Designing a nanobody against a bacterial GIY-YIG nuclease family protein

The target is a bacterial protein of the GIY-YIG nuclease family, and the sequence here may be one domain of it. The site consists mostly of loops and short helical stretches near its N-terminus, mixing hydrophobic and charged side chains.

Target sequence: MTPATPPEGLRRALAHAGLEAALPGPGDLDLLPGTAGAYALILNLEHGVRVDRPPSAAGTLPEGWYVYAGSARGPGGIRARLARHFRTEKRPHWHIDQLTCAPGVRLWGSPAPDIRECDLVAKMSRLESFRTALPGFGSSDCRTCKGHLLVWEAKAGPSAAVRGI

Starting nanobody (VHH): QVQLQESGGGLVQAGGSLRLSCAASAASFSINLMGWYRQAPGKERAAAAAATSLGLGLAADSVKGRFTISRDNAKNTVYLQMNSLKPEDTAVYYCAARVLGGGYYEYWGQGTQVTVSS

Folding the sequences together gives this model.
């Protein structure tokens, strides 16, 4: 049985946002930028995951494919941040750790150094195949986004189709 | 069933240049990432540079500014221009390709030796 990998429709949707789903697990960290910037996590949830922090964005995420947008501003930049997300044994710190540490979650990471986090979310949210998974999650400092965790839903038409067109 | 054919390695003096190429054949899928990994004597294999199918070039800090990766998607070929070579760049350089269609697959070349003399 082949392990789940990002479906073709998801990969095409990510490409429209400038994201590459083939970027890697932990073995390719040296390829990631060491500078500050935005990034995306692509997550496959094999099981439902309960999110209870922050309480304002609590809920149960069904199994499926998700994309989380974040920013890295600390030492080591995007590389260090994604490296930490790929570790499963870590002291919880960010709210996204509830997903990245959950059993049965597989991760991929994509740098997005040339776009701001909120703009990345806005770009993805205009596609028909993405919707907000948990309103308010990851977006406490954002005035325009519904949330920075999106769920991908397979569609019969082009996966990069824009809403309302 | 992707086969990778590497070329361009060899012996060069410090400060010199080499150009590696790697062609992927028999690919029935789009190749999502093509790149170069290197293994110096006594060390683990480490990423050097890679190019996405979207044209994003990525490089390890140790080679930024000296190595330039480029990719020709029509030919499924990646090129590594290696300038200002240092003895520390001495390694076996492996081409690698990643394909996400129909599953997750990694394909590796047999490697080409790059030796930089001082």
């Amino acid at each position: 049985m082949t392990p789940a990998t990002p479906p073709e429709g998801l990969r095409r949707a990510l490409a429209h946002a400038g994201l590459e789903a083939a970027l890697p697990g932990p073995g390719d960290l040296d390829l990631l930028p060491g500078t500050a910037g935005a990034y995306a996590l692509i997550l496959n949830l094999e099981h439902g995951v309960r999110v209870d922090r922050p309480p304002s964005a609590a809920g149960t995420l069904p199994e499926g494919w998700y994309v989380y947008a974040g920013s890295a501003r600390g030492p080591g930049g995007i590389r260090a941040r994604l490296a930490r997300h790929f570790r499963t044994e870590k002291r919880p710190h960010w709210h996204i750790d509830q997903l990245t540490c959950a059993p049965g979650v597989r991760l991929w990471g994509s740098p997005a150094p040339d776009i701001r986090e909120c703009d990345l979310v806005a770009k993805m949210s205009r596609l028909e195949s993405f919707r907000t998974a948990l309103p308010g999650f990851g977006s406490s400092d954002c005035r325009t986004c519904k949330g920075h965790l999106l769920v991908w839903e397979a569609k019969a038409g082009p996966s990069a189709a824009v809403r309302g067109i | 069933q992707v086969q990778l054919q590497e070329s361009g390695g060899g012996l060069v003096q410090a400060g010199g240049s080499l150009r590696l190429s790697c062609a992927a054949s028999a690919a029935s899928f789009s190749i999502n990432l093509m790149g170069w990994y290197r293994q110096a004597p006594g060390k683990e294999r480490a990423a050097a540079a890679a190019a996405t199918s979207l044209g994003l070039g990525l490089a390890a800090d140790s080679v930024k500014g000296r190595f330039t990766i480029s990719r020709d998607n029509a030919k499924n070929t990646v090129y590594l221009q290696m300038n200002s070579l240092k003895p520390e760049d001495t390694a076996v350089y492996y081409c690698a390709a990643r394909v996400l269609g129909g599953g997750y697959y990694e394909y590796w070349g047999q490697g080409t030796q790059v030796t930089v003399s001082s």

Numbering is sequential along each chain, with no antibody scheme. All structures and binding effects here are computed estimates, and none has been checked by experiment.

At the start, the binder's CDR2 covers target Ala15, Glu20, Leu23 and Leu31, while CDR1 meets target Ala22 and Leu23. In CDR3, Leu100 lies against target Arg11, Ala21 and Ala22, and Arg98 forms a salt bridge with target Asp28. Framework Tyr37 hydrogen-bonds to that aspartate, and framework Asp61 pairs with target Arg79. Each candidate is built on and compared with the best design so far, the incumbent. Changes always refer to the binder.

Candidate 1 makes Gly103Arg in CDR3, and predicted binding is essentially unchanged. The glycine only grazes target Thr2 and Thr5, and the arginine finds no lasting partner. Binder Asn32 gains a hydrogen bond to the backbone of target Ala21, but the starting design remains the incumbent.

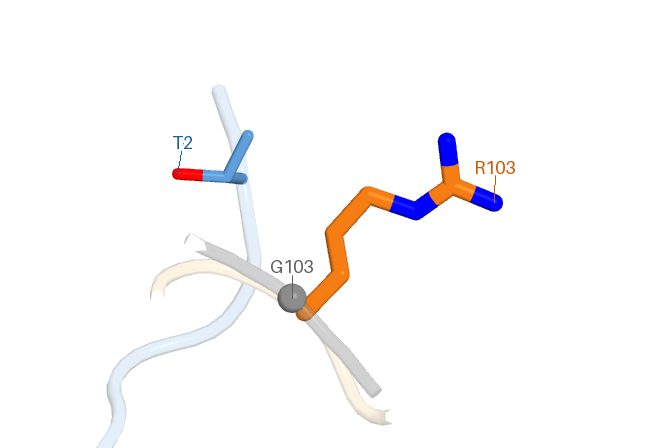
Gly103Arg near target Thr2, with the old binder overlaid on the new pose, the old residue gray, the new orange and the target blue. Throughout, dashed lines are the polar contacts of just the one model drawn; the text counts only contacts that most of the models share.

Candidate 2 combines Asn32Lys in CDR1 with Tyr104Leu in CDR3, and the modelled interface deteriorates sharply. Previously, the asparagine rests against target Ala22 and the tyrosine brushes target Thr5. The variant cannot be placed reliably, so neither change can be singled out.

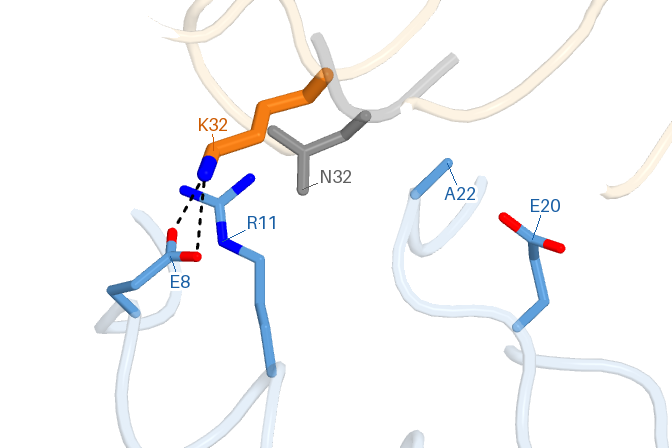
Asn32Lys with target Glu8, Arg11, Glu20 and Ala22.

Candidate 3, Arg98Lys in CDR3, is predicted to strengthen binding greatly. Lysine keeps the salt bridge to target Asp28 and also nestles against that residue. Elsewhere, binder Leu54 reaches target Leu19, Leu100 reaches target Pro6, and the Gly101 backbone hydrogen-bonds to target Thr5. The slimmer cation may let the loops settle closer. This becomes the incumbent.

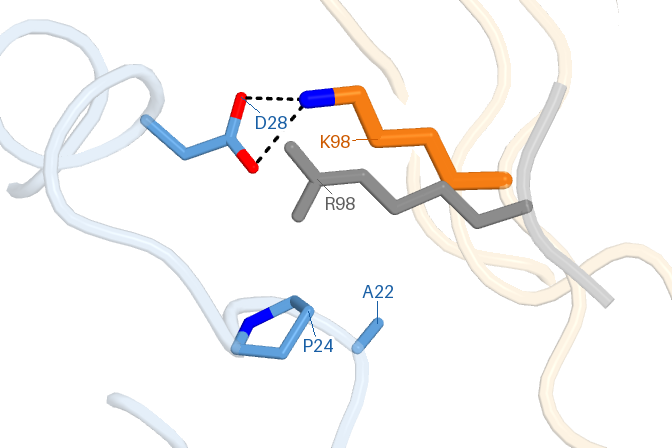
Arg98Lys with target Ala22, Pro24 and Asp28.

Candidate 4 puts Ser53Phe and Leu56Trp into CDR2, which is predicted to weaken binding severely. The serine hydrogen-bonds to target Glu20 through both side chain and backbone, while the leucine skims target Pro111 and Pro113. No dependable pose emerges for the variant. Losing the hydroxyl or adding aromatic bulk could each be responsible.

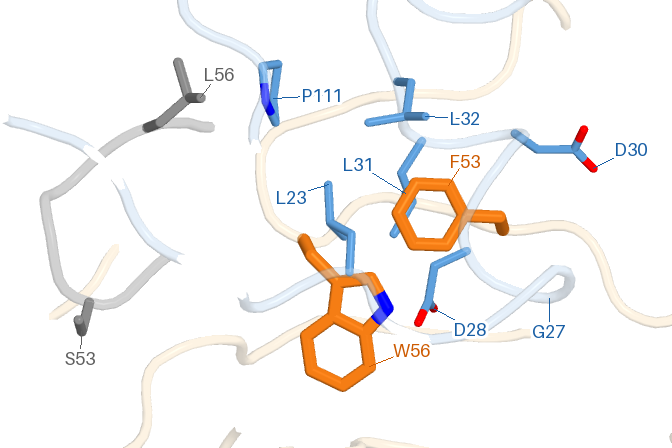
Ser53Phe and Leu56Trp overlaid on the earlier pose, with target residues including Leu23, Asp28, Leu31 and Pro111.

With candidate 5, Leu54Val in CDR2, the modelled interface improves. Valine keeps the contacts with target Ala15 and Gly18 but gives up Leu19, and nearby binder Leu56 now sits against target Pro113. A shorter hydrophobic group seems to suit this surface of small residues. The candidate takes over as incumbent.

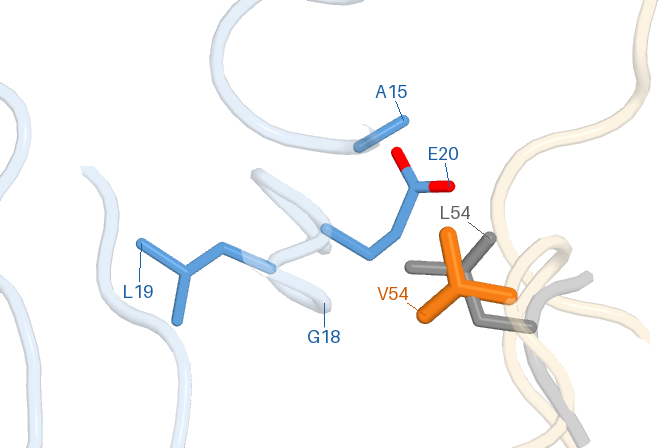
Leu54Val with target Ala15, Gly18, Leu19 and Glu20.

Candidate 6 pairs Lys98Arg with Leu100Ile in CDR3 and is predicted to weaken binding. Arginine retains the salt bridge to target Asp28 and adds a hydrogen bond to the target Ala22 backbone. Isoleucine keeps leucine's hold on target Arg11 but trades Thr5, Pro6 and Ala21 for Ala22. Candidate 3 suggests that the arginine accounts for some of the loss, leaving isoleucine's share uncertain.

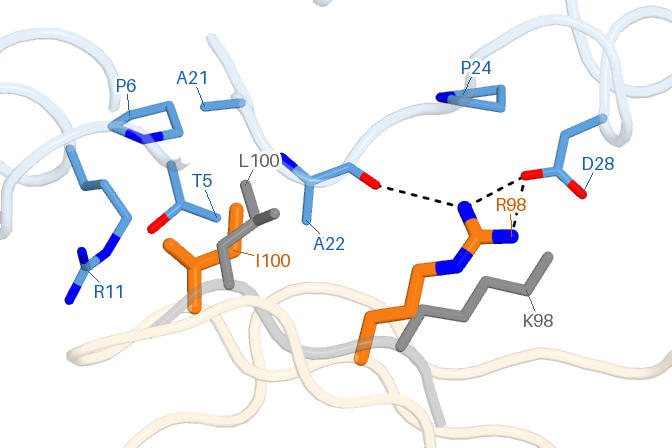
Leu100Ile and Lys98Arg with target residues including Thr5, Arg11, Ala22 and Asp28.

Candidate 7 tries Gly103Arg on the current incumbent, and the modelled interface deteriorates badly. Where glycine lightly touches target Thr5, arginine makes glancing contact with target Pro24, Gly25, Pro26 and Arg106. Binder Tyr105 gains a hydrogen bond to target Asp28, but Leu100 loses target Thr5 and Pro6, and Ala50 loses target Leu31. The same change is neutral in candidate 1, so its cost apparently depends on how the rest of the binder sits.

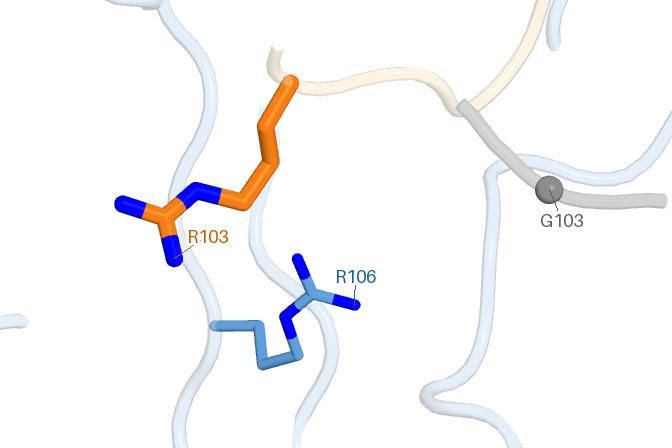
Gly103Arg near target Arg106, with the old binder overlaid on the new pose.

Candidate 8, Lys98Gly, is predicted to weaken binding drastically. Removing the side chain removes its salt bridge to target Asp28, and the binder has no well-defined placement. That charge pair probably anchors CDR3.

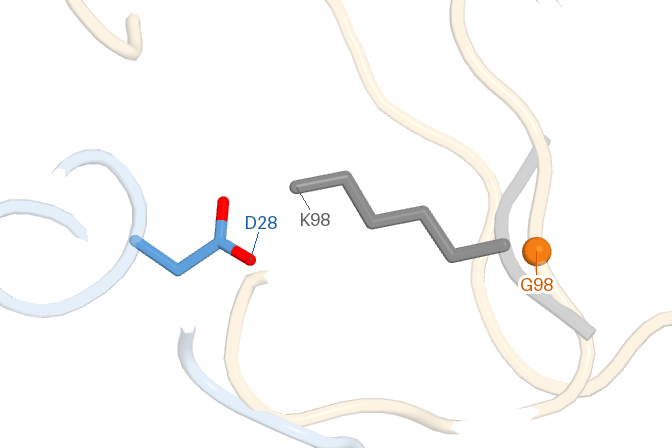
Lys98Gly overlaid on the earlier pose, with target Asp28.

In candidate 9 the change is Gly103Asn, and the modelled interface deteriorates steeply. No reliable pose is found. Glycine's faint contact with target Thr5 cannot explain this; the loop may need its small size or backbone freedom in this incumbent.

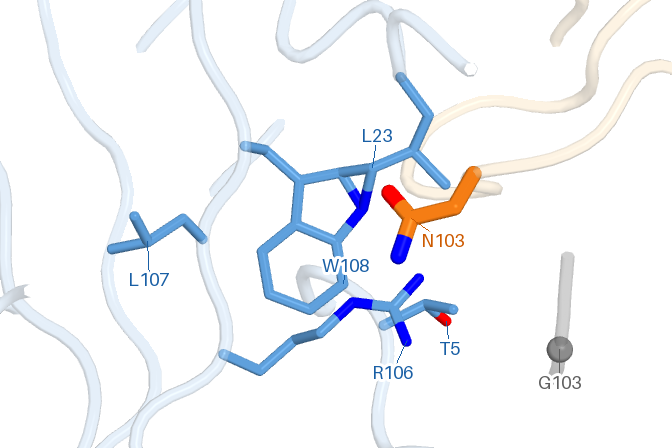
Gly103Asn overlaid on the earlier pose, with target Thr5, Leu23, Arg106, Leu107 and Trp108.

Candidate 10 carries Val54Gly and Ala59Leu in CDR2, together predicted to weaken binding greatly. Glycine exchanges valine's contacts with target Ala15 and Gly18 for a backbone hydrogen bond to target Glu20. Position 59 stays at the fringe of target Asp30 and Leu31 with either side chain. Binder Asn32 also lets go of target Glu20, and Ala50 of target Leu31. Lost hydrophobic contact is a plausible cause, though the two changes are not separated.

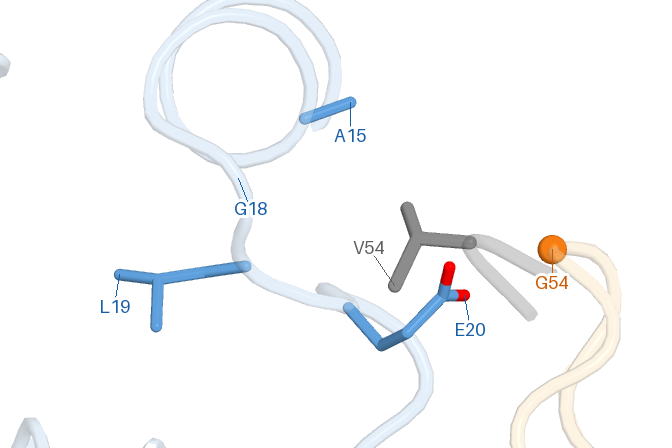
Val54Gly with target Ala15, Gly18, Leu19 and Glu20.

For candidate 11, Leu100Ala, the modelled interface deteriorates. Leucine spans target Thr5, Pro6, Arg11 and Ala21, with a backbone hydrogen bond to Arg11. Alanine loses that bond and only skims Thr5, Pro6 and Ala21, so it is probably too short to fill the space.

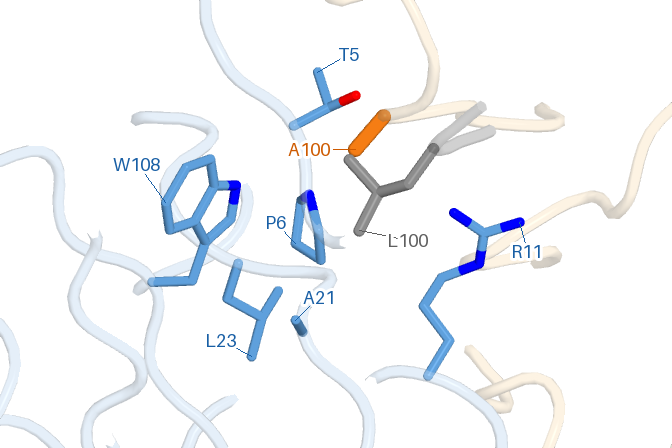
Leu100Ala with target residues including Thr5, Pro6, Arg11 and Ala21.

Candidate 12 introduces Gly103Asp, which is predicted to weaken binding substantially. In place of glycine's light touch on target Thr5, aspartate forms a salt bridge with target Arg106, but the binder shifts. Its Ala50 leaves target Leu31, Leu56 leaves target Pro113, and the Leu100 backbone loses its bond to target Arg11. The new charge pair evidently does not repay those losses.

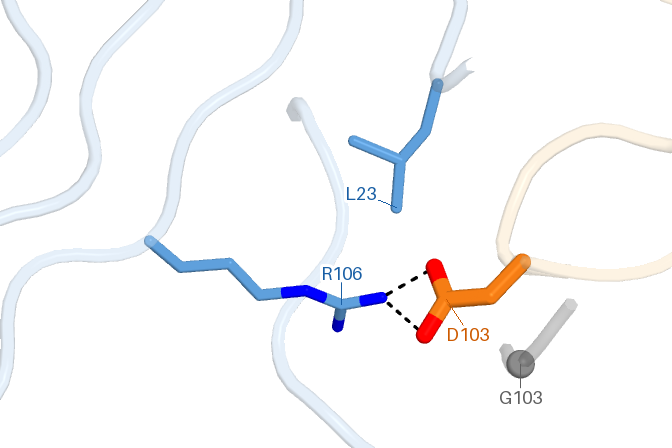
Gly103Asp with target Leu23 and Arg106, the old binder overlaid on the new pose.

Candidate 13 joins Leu33Val in CDR1 to Gly101Arg in CDR3, and the modelled interface improves. Leu33 has only marginal contact with target Asp28 in the incumbent, whereas valine sits against target Ala22 and Leu23. Arginine loses glycine's backbone bond to target Thr5 and merely brushes target Arg11. Binder Thr52 and Leu58 close onto target Leu23, with Leu58 also reaching Pro33. In exchange, Ala50 loses target Leu31, Ser53 a hydrogen bond to target Glu20, and Leu100 target Pro6. Better coverage of target Leu23 may explain the gain, but neither change is tested alone. Both pass into the new incumbent.

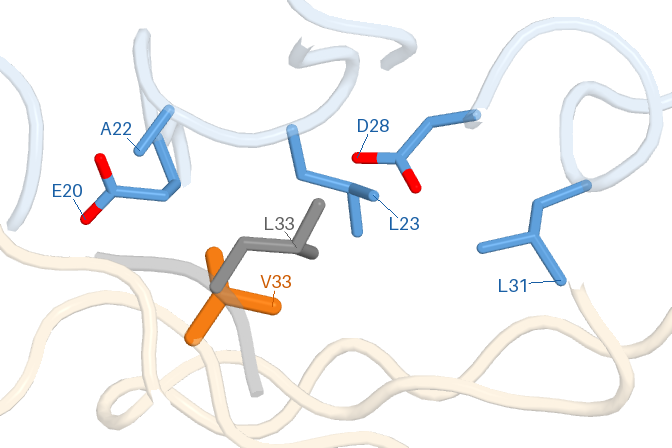
Leu33Val with target Glu20, Ala22, Leu23, Asp28 and Leu31.

Candidate 14, with Val33Ile and Leu100Ala, is predicted to weaken binding sharply. Isoleucine keeps target Ala22 but loses Leu23, and alanine reduces leucine's broad contact to a graze of target Arg11. Binder Ser53 regains its bond to target Glu20 and Lys98 draws closer to target Asp28, but Thr52, Val54 and Leu56 lose target Leu23, Gly18 and Pro113, respectively. Candidate 11 implicates the alanine, and isoleucine may add to the cost.

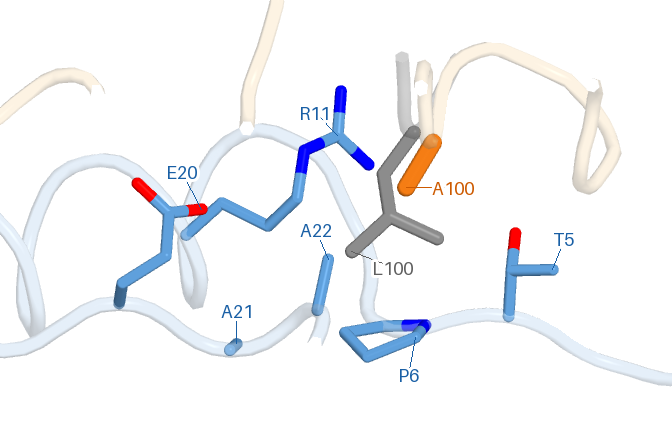
Leu100Ala with target residues including Thr5, Arg11, Ala21 and Ala22.

Candidate 15 makes Val54Gln, and the modelled interface deteriorates greatly. Glutamine holds target Ala15 but not Gly18, and binder Leu56 again loses target Pro113. A longer, polar side chain seems poorly matched to this patch.

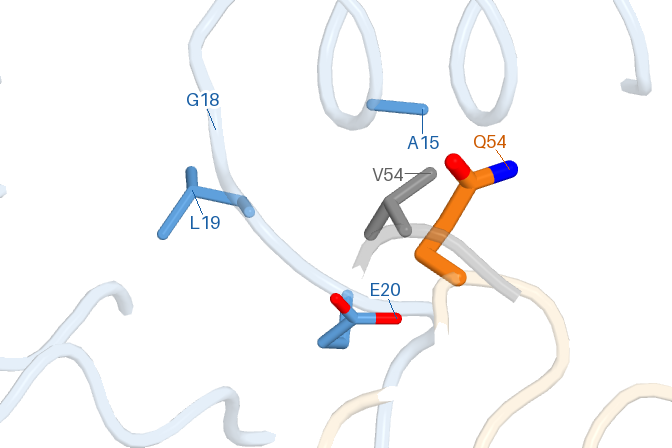
Val54Gln with target Ala15, Gly18, Leu19 and Glu20.

The best design overall is candidate 13, carrying Leu33Val, Leu54Val, Arg98Lys and Gly101Arg. Its interface is modelled with confidence, and it is predicted to bind much more strongly than the start.

Final nanobody: QVQLQESGGGLVQAGGSLRLSCAASAASFSINVMGWYRQAPGKERAAAAAATSVGLGLAADSVKGRFTISRDNAKNTVYLQMNSLKPEDTAVYYCAAKVLRGGYYEYWGQGTQVTVSS

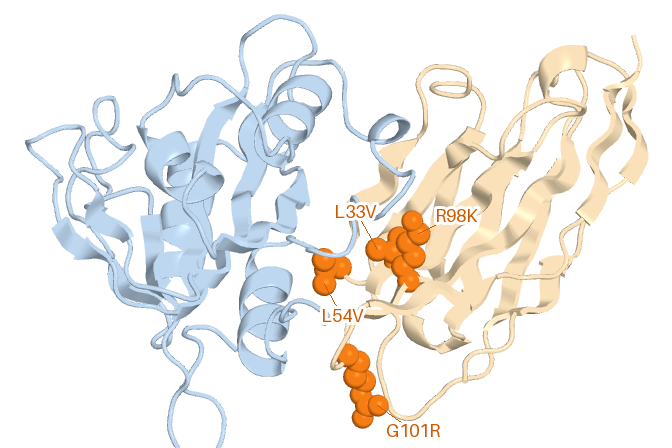
The final complex, with the target pale blue, the binder pale orange and side chains that differ from the start as orange spheres.

The predictions favor a positive charge at binder position 98, preferably lysine, facing target Asp28 alongside binder Tyr37. They favor leucine at 100, spanning target Thr5, Arg11, Ala21 and Ala22, and a compact hydrophobe such as valine at 54, against target Ala15 and Gly18. In the best model, binder Val33, Thr52 and Leu58 cover target Leu23, while Asn32 hydrogen-bonds to target Glu20 and Asp61 pairs with target Arg79, although these contributions are not isolated.

They argue against shortening the side chains at 98 or 100, placing glutamine at 54, or adding aromatics at 53 and 56 together. Position 103 is best left as glycine, whose backbone hydrogen-bonds to target Thr5 in the final model. Even a new salt bridge there is disfavored when it comes with a shift that loosens the existing contacts.